The surface covered by this antibody Fv was mostly helical: a hydrophobic patch of tyrosine, leucine and valine side chains, with charged residues and a glycine-rich loop at its margins. It belonged to an IrrE N-terminal-like domain-containing protein from Corynebacterium. All structures and binding outcomes described here were computed, and none was measured.

Target sequence, possibly one domain of the protein: MSSHTGGEKGRWYSDTRTIGLRKDLHPTLRYCTLAHELGHALNNHDSRAEAWLRDRQEREADIFAANVLIDPSEYKSAELLYGPRYGAIAHEIGVTVHLIKVWAAHHTPQRIIP

Starting design: VH: QVQLQQSGAELVKPGASVKLSCKASGYTFTSYDIYWVKQRPGQGLEWIGEIDPRDGDTNFNEKFKSKATLTVDKSSSTAYMQLSSLTSEDSAVYYCTRGILMDYWGQGTLVTVSA VL: DIQMTQSPASLSVSVGETVTITCRASENVIKMVAWYQQKQGKSPQLLVYAARYLKDGVPSRFSGSGSGTQYSLKINSLQSEDFGSYYCQHFLIGTTTFGGGTKLEIK

Predicted starting complex, target first:
Amino acid sequence: MSSHTGGEKGRWYSDTRTIGLRKDLHPTLRYCTLAHELGHALNNHDSRAEAWLRDRQEREADIFAANVLIDPSEYKSAELLYGPRYGAIAHEIGVTVHLIKVWAAHHTPQRIIP
Amino acid sequence: QVQLQQSGAELVKPGASVKLSCKASGYTFTSYDIYWVKQRPGQGLEWIGEIDPRDGDTNFNEKFKSKATLTVDKSSSTAYMQLSSLTSEDSAVYYCTRGILMDYWGQGTLVTVSA
Amino acid sequence: DIQMTQSPASLSVSVGETVTITCRASENVIKMVAWYQQKQGKSPQLLVYAARYLKDGVPSRFSGSGSGTQYSLKINSLQSEDFGSYYCQHFLIGTTTFGGGTKLEIK
């Protein structure tokens, strides 16, 4: 990690430019990466955070990206067509399988017993 | 508070060049790209290009690549756009705006190209 | 290049009415669409980003929606301060495209 980390929100916006300039990336990856980096910026994440906090920050940015790119109605429609097959749902919606999994985990009610 | 203060109106002759400025304040200048947008009278918005204030890298709408030159001065937190070989088609209001979300806009600079 | 086709070009409506403005992208833009309001003589102001998220301070009578190639801005119960021009925009790093605009006028 670079030692020159700057301000939180502004730095994450600037860093999305570097990722998005890779013209050989598949459009799905470009859009998903942009949404993920916006999640960092809009949640005011610190890129210099310790490893345990960075894991939380990455999860929060993933949840933001999933919520931006995936509507509940889109997911339901794709699931009705293809069943609970994340790869097929991801292809239908136009996002990464990773974000489909994030979305499903976040929007599926669960009882968690410590 | 975030502000983008643009330079004043320009009245210029065809064939000339003009350099417009956009001074940023209220945020870390190097953390956001600066976008430039054209609006002809009674017309819509048209993206010209963007510049990364960290290293001066630019991206342009191909239509404007030979018309506009974008630069920054980090020490004064100011972005510049030079328009060259002006014609009547270049008469417009020109805006600078901050970041990919364009959440803050300058007040605009009117450029009038007249013989 | 992605094209954003906005309709209608203009609308005459009364205060209190509900308005829907649409924008069609030439290809799937996966909700990377923003909406701007421009009042006469003023700079544009961001209303909605990522298809449906309201910028802080934007009244809740505004809402955005859409997916794939079809996107809409809805204004419920128009107020007198809502008249002006509205623009959709597709945004992605290294490229951005505005729609042609919709002029919203008092009937």

Numbering runs sequentially along each chain, without an antibody numbering scheme. Binder residues carry the label VH or VL, and unlabelled residues belong to the target.

In the starting model, VH Asp33, VH Glu50 and VH Asp52 formed salt bridges with Arg17, while VH Ile100 and VH Leu101 of CDR-H3 lay against Leu34 and Leu38, respectively. CDR-L1 and CDR-L3 gathered around Tyr31 and Leu34, CDR-L2 covered Val68, and VL Lys31 paired with Glu74. In each round, a script made replacements in the best design so far, called the reference, and the variant was compared with it.

Under the first round's VH p.Leu101Met and VL p.Tyr53Trp, predicted binding to the target was far worse. VH Leu101 had rested against Tyr13 and Leu38, and VL Tyr53, in CDR-L2, against Val68. Methionine is more flexible than leucine and tryptophan bulkier than tyrosine, so either might have spoiled the fit. The variant could not be placed reliably, however, and the starting design remained the reference.

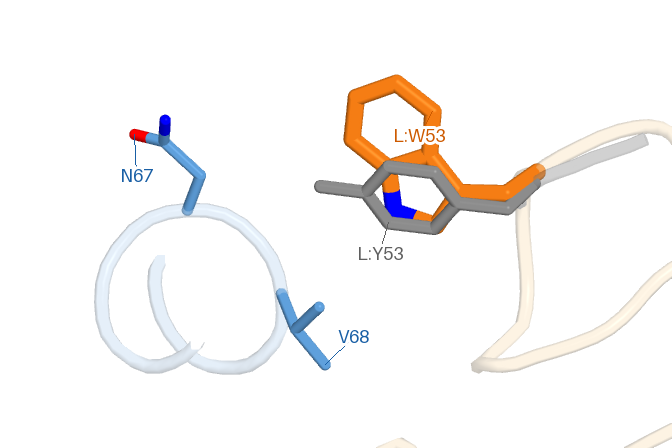
VL p.Tyr53Trp is overlaid on the earlier pose near Asn67 and Val68, with the old side chain gray, the new one orange and target residues blue. The close-ups each come from a single predicted structure, whose polar contacts are dashed; only those that persist from model to model count as bonds in the text.

The takeaway for round two, with VH p.Tyr32Met, VH p.Thr58Trp and VL p.Leu92Ile, was that predicted binding deteriorated. VH Tyr32 of CDR-H1 had contacted Gly10 and Tyr13, VH Thr58 of CDR-H2 had grazed Arg17, and VL Leu92 of CDR-L3 had leaned on target Arg30 and Tyr31. No trustworthy model of the new complex emerged to explain the loss, and all three were dropped.

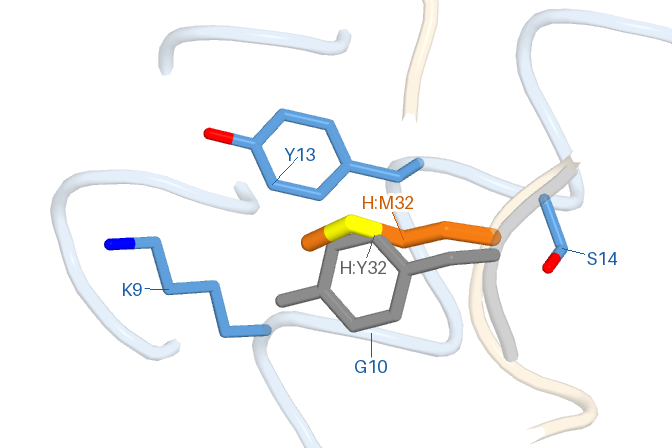
VH p.Tyr32Met is overlaid on the earlier pose with Gly10, Tyr13 and Ser14.

Versus the reference, the round-three variant with VH p.Asn59Gly and VL p.Ile30Arg was predicted to be the stronger binder. In CDR-L1, VL Ile30 had touched Tyr31, Leu69 and target Gly94. Arginine kept the Tyr31 contact and hydrogen-bonded to that glycine's backbone. Its hydrocarbon stem and polar tip plausibly suited a spot where an aromatic ring lay near accessible backbone. However, VH position 59, only loosely engaged with Arg17, lost its side chain at the same time and the binder shifted, so the credit could not be divided. Both replacements entered the reference.

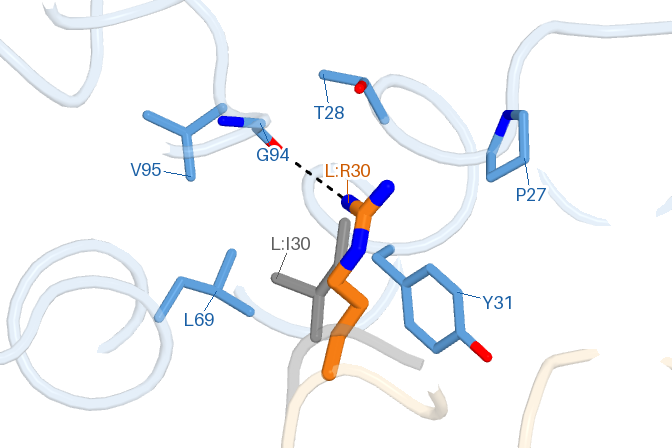
VL p.Ile30Arg is shown with target Thr28, Tyr31, Leu69 and Gly94.

With VH p.Ser31Ala and VH p.Gly99Ala in round four, the modelled complex stayed about as stable as before. VH Ser31 in CDR-H1 had only brushed Lys9, and the alanine settled against Gly10. VH position 99 in CDR-H3 had no lasting contact in either form. VH Arg54 lost a hydrogen bond to the Gly10 backbone, acquired in round three, at no evident net cost. Neither replacement was kept.

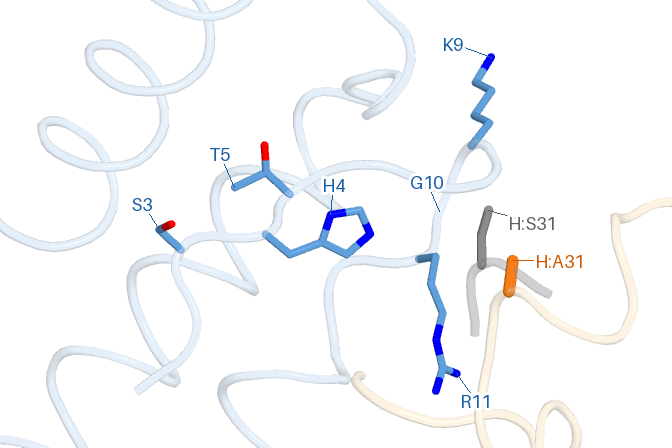
VH p.Ser31Ala is shown with Lys9, Gly10 and Arg11.

Under round five's VL p.Arg30Val, VL p.Tyr53Phe and VL p.Thr95Phe, computed binding was worse. VL Val30 still met Tyr31 and VL Phe53 still met Val68, but neither side chain could reproduce its predecessor's hydrogen bond, to the backbones of target Gly94 and Asn67, respectively. VL position 95 had no stable partner before or after. Losing polar anchors was one possible cause, though none of the replacements was tested alone. The reference stood.

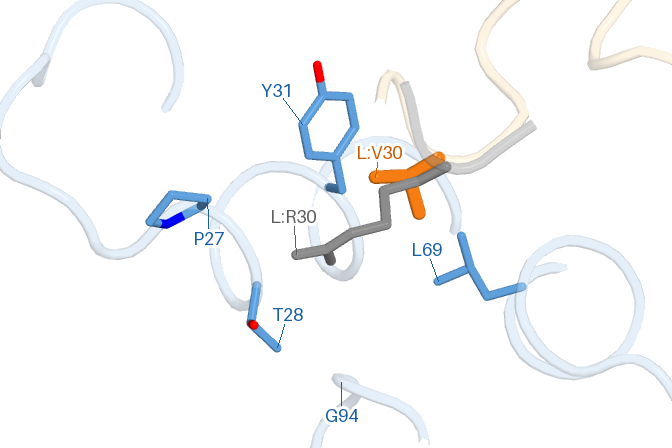
VL p.Arg30Val is shown with target Tyr31, Leu69 and Gly94.

For round six's VH p.Tyr32Arg, VL p.Ala50Gly and VL p.Ile93Leu, the takeaway was a decline in predicted binding. VH Arg32 reached Ala41 and bonded to its backbone, whereas the reference tyrosine had no steady partner. VL Gly50 lacked the methyl group that had rested on Val68. VL Leu93 kept the Gly20 contact and the backbone hydrogen bond to target Arg30, but let go of Leu21. A new hydrogen bond evidently did not guarantee a gain, and the set was discarded.

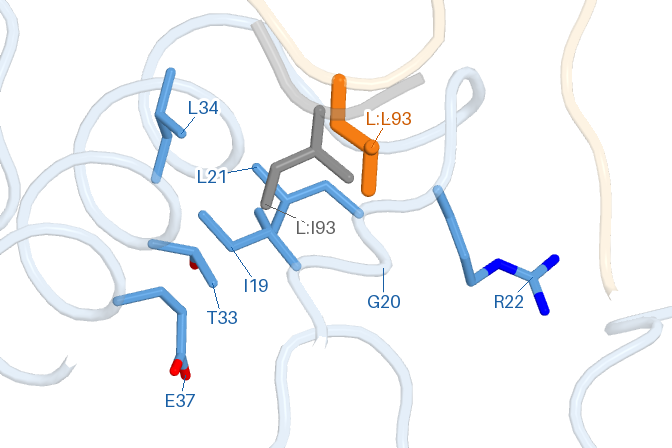
VL p.Ile93Leu is shown with Gly20, Leu21 and Leu34.

Versus the reference, round seven's variant with VH p.Tyr32Asn and VH p.Gly59Ala was predicted to bind about equally well. Neither tyrosine nor asparagine at VH position 32 held the target consistently, and VH Ala59 gave up only a faint contact with Arg17. Both positions seemed peripheral in this pose, and the reference was retained.

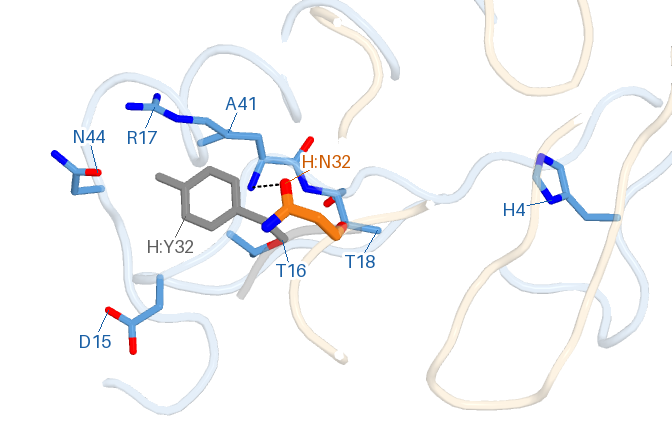
VH p.Tyr32Asn is shown with Asp15, Arg17 and Ala41.

Owing to VH p.Ser31Leu and VL p.Met32Leu in round eight, the modelled complex weakened. VH Leu31 exchanged a glancing contact with Lys9 for equally faint ones with Met1 and Asp15. In CDR-L1, VL Met32 had spanned Tyr31, Leu34, Ala35 and Leu69, whereas leucine reached only Tyr31 and Leu34. The longer, unbranched methionine may have filled this hydrophobic patch better, although a poorly buried VH leucine could also have hurt. Both were rejected.

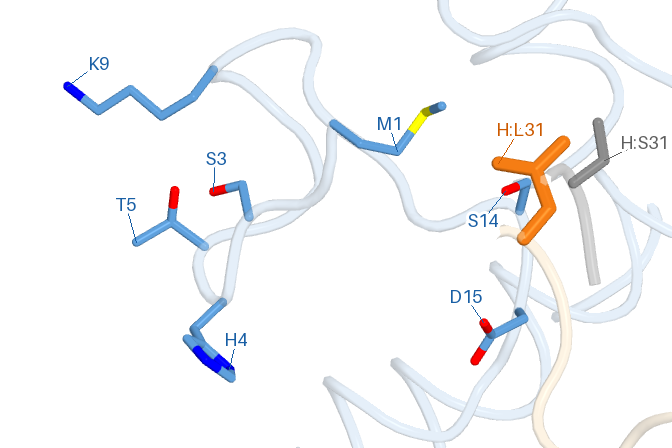
VH p.Ser31Leu is shown with Met1, Lys9 and Asp15.

Under round nine's VH p.Ile100Ser, VL p.Tyr53Gln and VL p.Leu92Ile, binding was expected to be worse. VH Ser100 skimmed Leu34 and Leu38 as isoleucine had, but offered them a polar group. VL Gln53 lost the bond to Asn67 and most of the contact with Val68. VL Ile92 held Tyr31 but released target Arg30 and Leu34, perhaps because it branches closer to the backbone than leucine. Thinner hydrophobic coverage was a reasonable explanation, and nothing was carried forward.

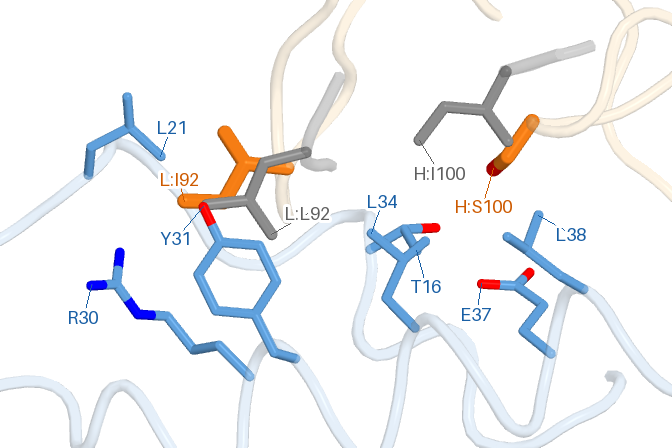
VL p.Leu92Ile and VH p.Ile100Ser are shown with target Arg30, Tyr31, Leu34 and Leu38.

The takeaway for VH p.Gly99Asn and VL p.Val29Tyr in round ten was that computed binding deteriorated. VH position 99 still had no stable partner, and VL position 29 remained at the fringe of Tyr31, so their own contacts explained little. The binder moved, however, and VL His90 stopped nestling against Tyr31, suggesting that the larger residues disturbed the loops indirectly. The reference was unchanged.

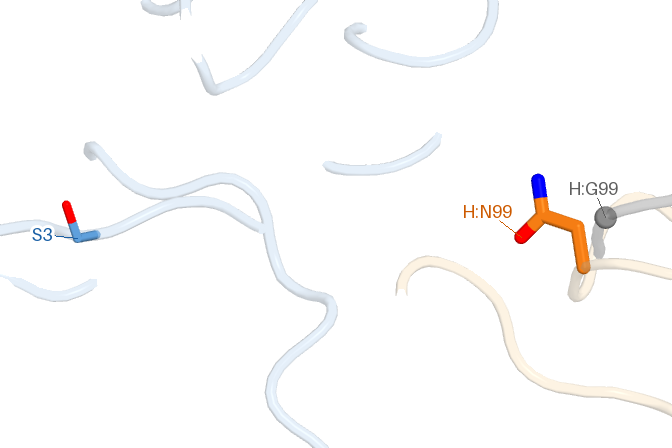
VH p.Gly99Asn is shown with Ser3.

Versus the reference, round eleven's variant with VH p.Arg54Tyr and VH p.Gly99Thr was modelled as the weaker binder. In CDR-H2, VH Arg54 had bonded to the Gly10 backbone and lain against Tyr13; the tyrosine met His4 instead. VH Thr99 just reached Glu8. As the pose changed, VH Asp33 gained a salt bridge to Lys9 while VL Phe91 came away from Leu34, possibly a poor trade of central packing for charge pairing. Neither replacement was adopted.

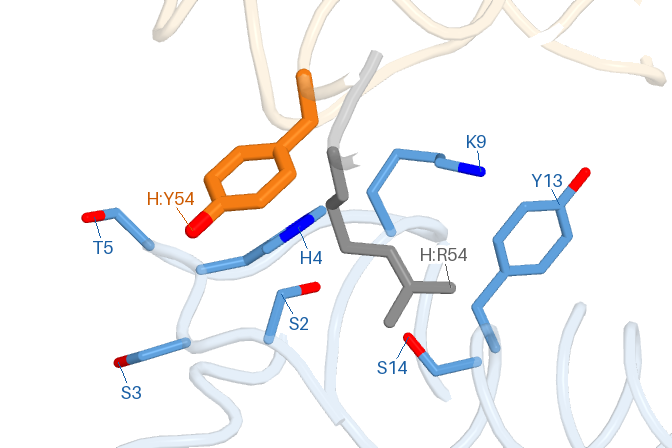
VH p.Arg54Tyr is shown with His4, Lys9 and Tyr13.

Owing to round twelve's VH p.Gly99Ala and VL p.Tyr53Trp, the predicted complex weakened. VH Ala99 again found no lasting contact. VL Trp53 lay across Asn67 and Val68 but lacked the tyrosine's hydrogen bond. Since the alanine had been tolerated in round four and the tryptophan had also featured in round one's loss, suspicion fell on the bulky indole ring, without proof. The reference stayed.

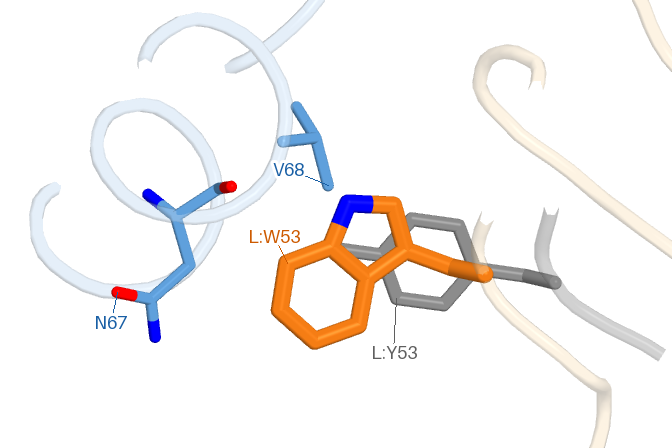
VL p.Tyr53Trp is shown with Asn67 and Val68.

Under round thirteen's VH p.Arg54Val, VH p.Thr58Asp and VL p.Tyr53Pro, predicted binding was essentially unaffected. VH Val54 traded Gly10 and Tyr13 for fleeting contacts with Ser3 and His4, VH Asp58 drifted from Arg17, and VL Pro53 left Asn67 and Val68. New packing of VL Lys31 against Leu69 may have compensated. The variant was not kept, but it suggested that neither VH Arg54 nor VL Tyr53 was indispensable.

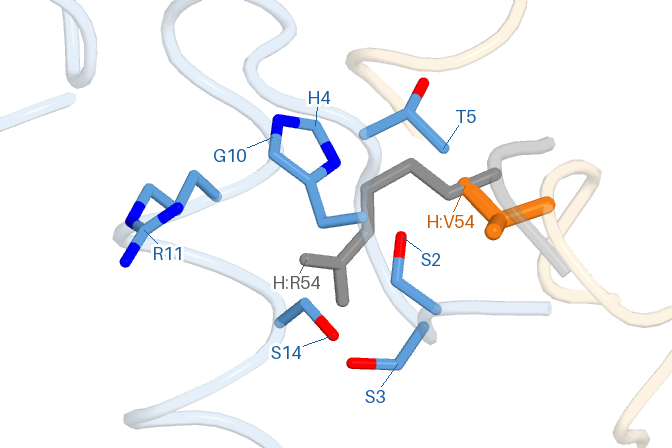
VH p.Arg54Val is shown with Ser3, His4 and Gly10.

For round fourteen's VH p.Thr30Trp, VH p.Asp52Ile and VL p.Ile93Phe, the takeaway was that computed binding held steady. VH Trp30 brushed Glu8, Gly10 and Ser14 from a previously idle position, and VH Ile52 pressed on Arg17, which the reference aspartate had scarcely reached. VL Phe93 exchanged Leu21 for Arg17 and Leu34, keeping Gly20 and its backbone bond to target Arg30. That site apparently had room for a larger hydrophobic residue, but with no net benefit the reference remained.

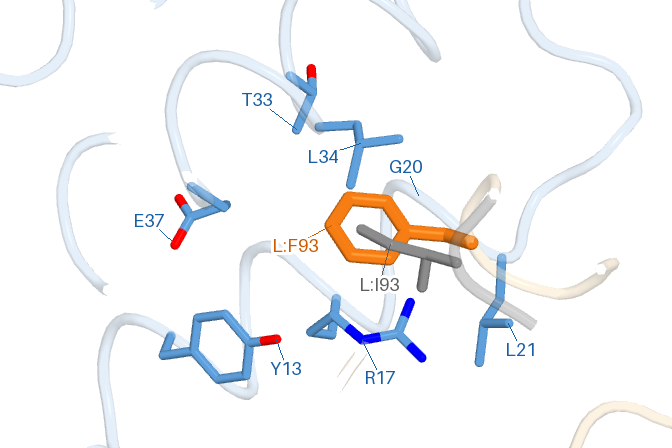
VL p.Ile93Phe is shown with Arg17, Gly20, Leu21 and Leu34.

Versus the reference, round fifteen's variant with VH p.Gly59Asn, VL p.Tyr53Phe and VL p.Ile93Leu was predicted to be the stronger binder. The restored VH Asn59 lay loosely by Arg17 and Leu21, and VL Phe53 covered Val68 without bonding to Asn67. VL Leu93 kept the isoleucine's contacts and added Tyr13. The binder also resettled, bringing VH Ser31 into a backbone-to-backbone hydrogen bond with Glu8, VH Asp52 into a salt bridge with Arg17, and VH Arg54 against Lys9. Both VL replacements had appeared in losing variants, so those losses either arose from their companions or depended on context. All three entered the reference.

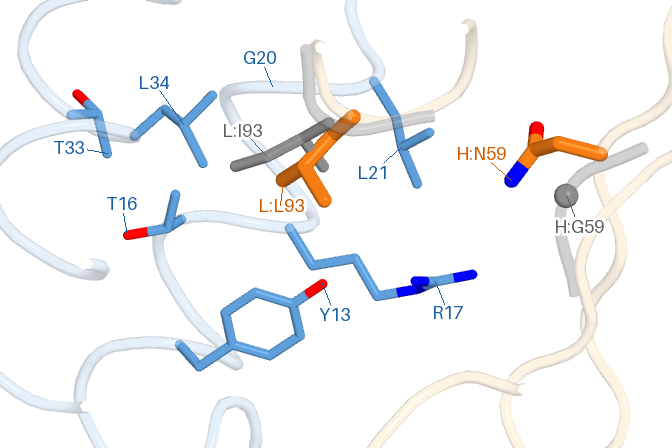
VL p.Ile93Leu and VH p.Gly59Asn are shown with Tyr13, Arg17, Gly20 and Leu21.

Owing to VL p.Leu92Tyr, VL p.Leu93Met and VL p.Gly94Pro in round sixteen, the modelled complex weakened greatly. VL Tyr92 retained Tyr31 but lost target Arg30 and Leu34. VL Met93 lay on Leu21 and Leu34, without the backbone bond to target Arg30, a residue that VL Pro94 merely grazed. Proline restricts the backbone where glycine frees it, so CDR-L3 may have been reshaped. The disruption extended to VH Asp33, which lost its salt bridge with Arg17, and the set was rejected.

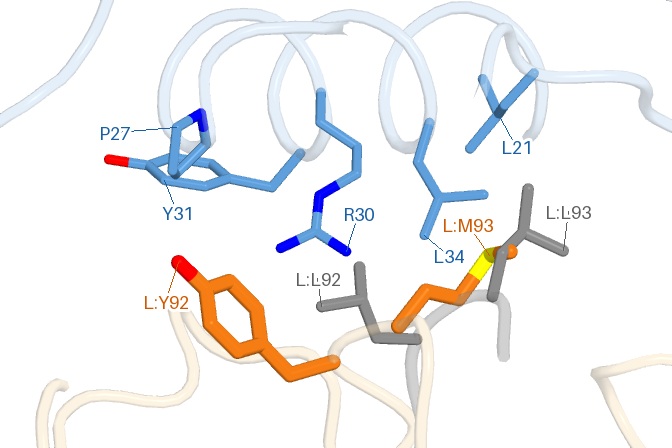
VL p.Leu93Met and VL p.Leu92Tyr are shown with target Leu21, Arg30, Tyr31 and Leu34, with the old binder overlaid on the new pose.

Under round seventeen's VH p.Ser31Leu and VH p.Asn59Lys, predicted binding was worse. VH Ser31 had paired its backbone with those of Glu8 and Lys9, whereas leucine simply leaned on Lys9. VH Lys59 made firmer contact with Leu21, but VH Asp52 lost its bridge to Lys9 and VL Leu93 left Tyr13. Together with round eight, this suggested that a small residue suited VH position 31. The reference was kept.

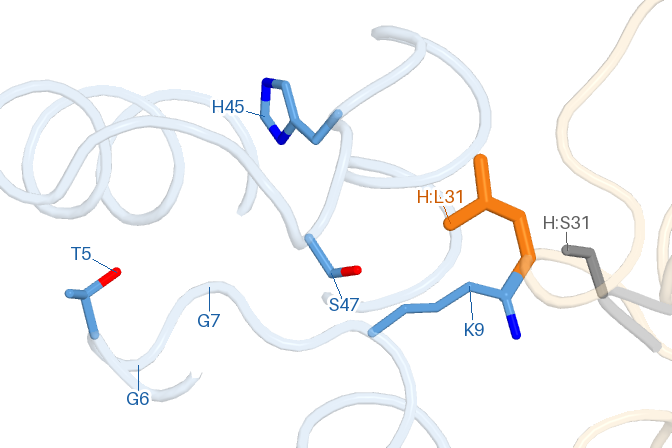
VH p.Ser31Leu is shown with Gly6, Gly7 and Lys9.

The takeaway for round eighteen's VH p.Tyr32Val and VH p.Asp52Glu was that predicted binding deteriorated sharply. VH Tyr32 had covered Gly7 and Glu8, and VH Asp52 had bridged Lys9 and Arg17. In the altered pose, the valine met Thr18, the glutamate hardly reached Lys23, and VH Asp33 parted from Arg17. Preserving the charge had not preserved the network, though either the longer acid or the missing ring could have been responsible. Neither was retained.

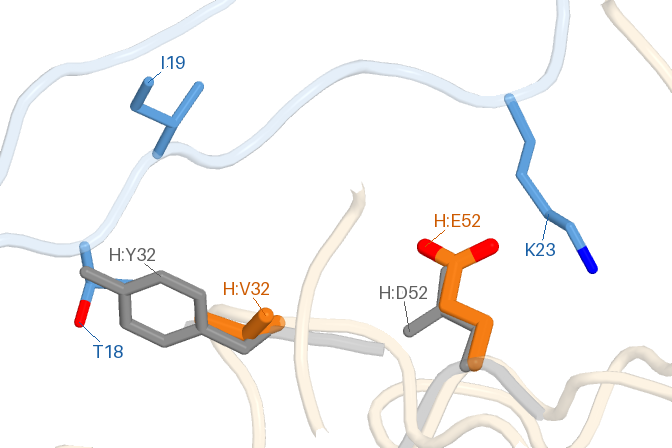
VH p.Tyr32Val and VH p.Asp52Glu are shown with Thr18, Ile19 and Lys23, with the old binder overlaid on the new pose.

The best design overall was the reference from round fifteen: VH: QVQLQQSGAELVKPGASVKLSCKASGYTFTSYDIYWVKQRPGQGLEWIGEIDPRDGDTNFNEKFKSKATLTVDKSSSTAYMQLSSLTSEDSAVYYCTRGILMDYWGQGTLVTVSA VL: DIQMTQSPASLSVSVGETVTITCRASENVRKMVAWYQQKQGKSPQLLVYAARFLKDGVPSRFSGSGSGTQYSLKINSLQSEDFGSYYCQHFLLGTTTFGGGTKLEIK

It differed from the start by VL p.Ile30Arg, VL p.Tyr53Phe and VL p.Ile93Leu, since VH position 59 had returned to asparagine. It was predicted to bind far better than the starting design, with moderate confidence in the modelled interface.

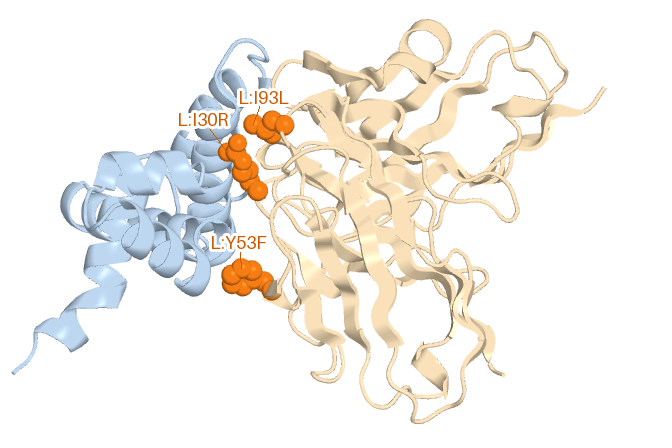
The whole final complex is shown with the target pale blue, the binder pale orange and the side chains that differ from the start as orange spheres.

Taken together, the predictions favored close hydrophobic coverage of Tyr31, Leu34 and Leu38, supplied by VL Met32, VL His90, VL Phe91, VL Leu92, VH Ile100 and VH Leu101. Beside this core, they favored a hydrophobic residue at VL position 93 with its backbone bonded to target Arg30; leucine there also reached Tyr13, Gly20 and Leu21. At the rim, the preferred design used long, basic side chains, VL Arg30 for the target Gly94 backbone and VL Lys31 for Glu74, while VL Ala50 and VL Phe53 covered Val68. On the VH side, it offered aspartates at VH positions 33, 52 and 57 to the basic patch of Lys9 and Arg17, and laid the small VH Ser31 and aromatic VH Tyr32 along the loop around Glu8.

The predictions disfavored variants carrying tryptophan at VL position 53, leucine at VH position 31, isoleucine or tyrosine at VL position 92, or asparagine or threonine at VH position 99. Large losses also accompanied the proline-containing CDR-L3 and the pairing of VH Val32 with VH Glu52. Because every round combined replacements, these preferences rested more firmly on the combinations than on any single residue.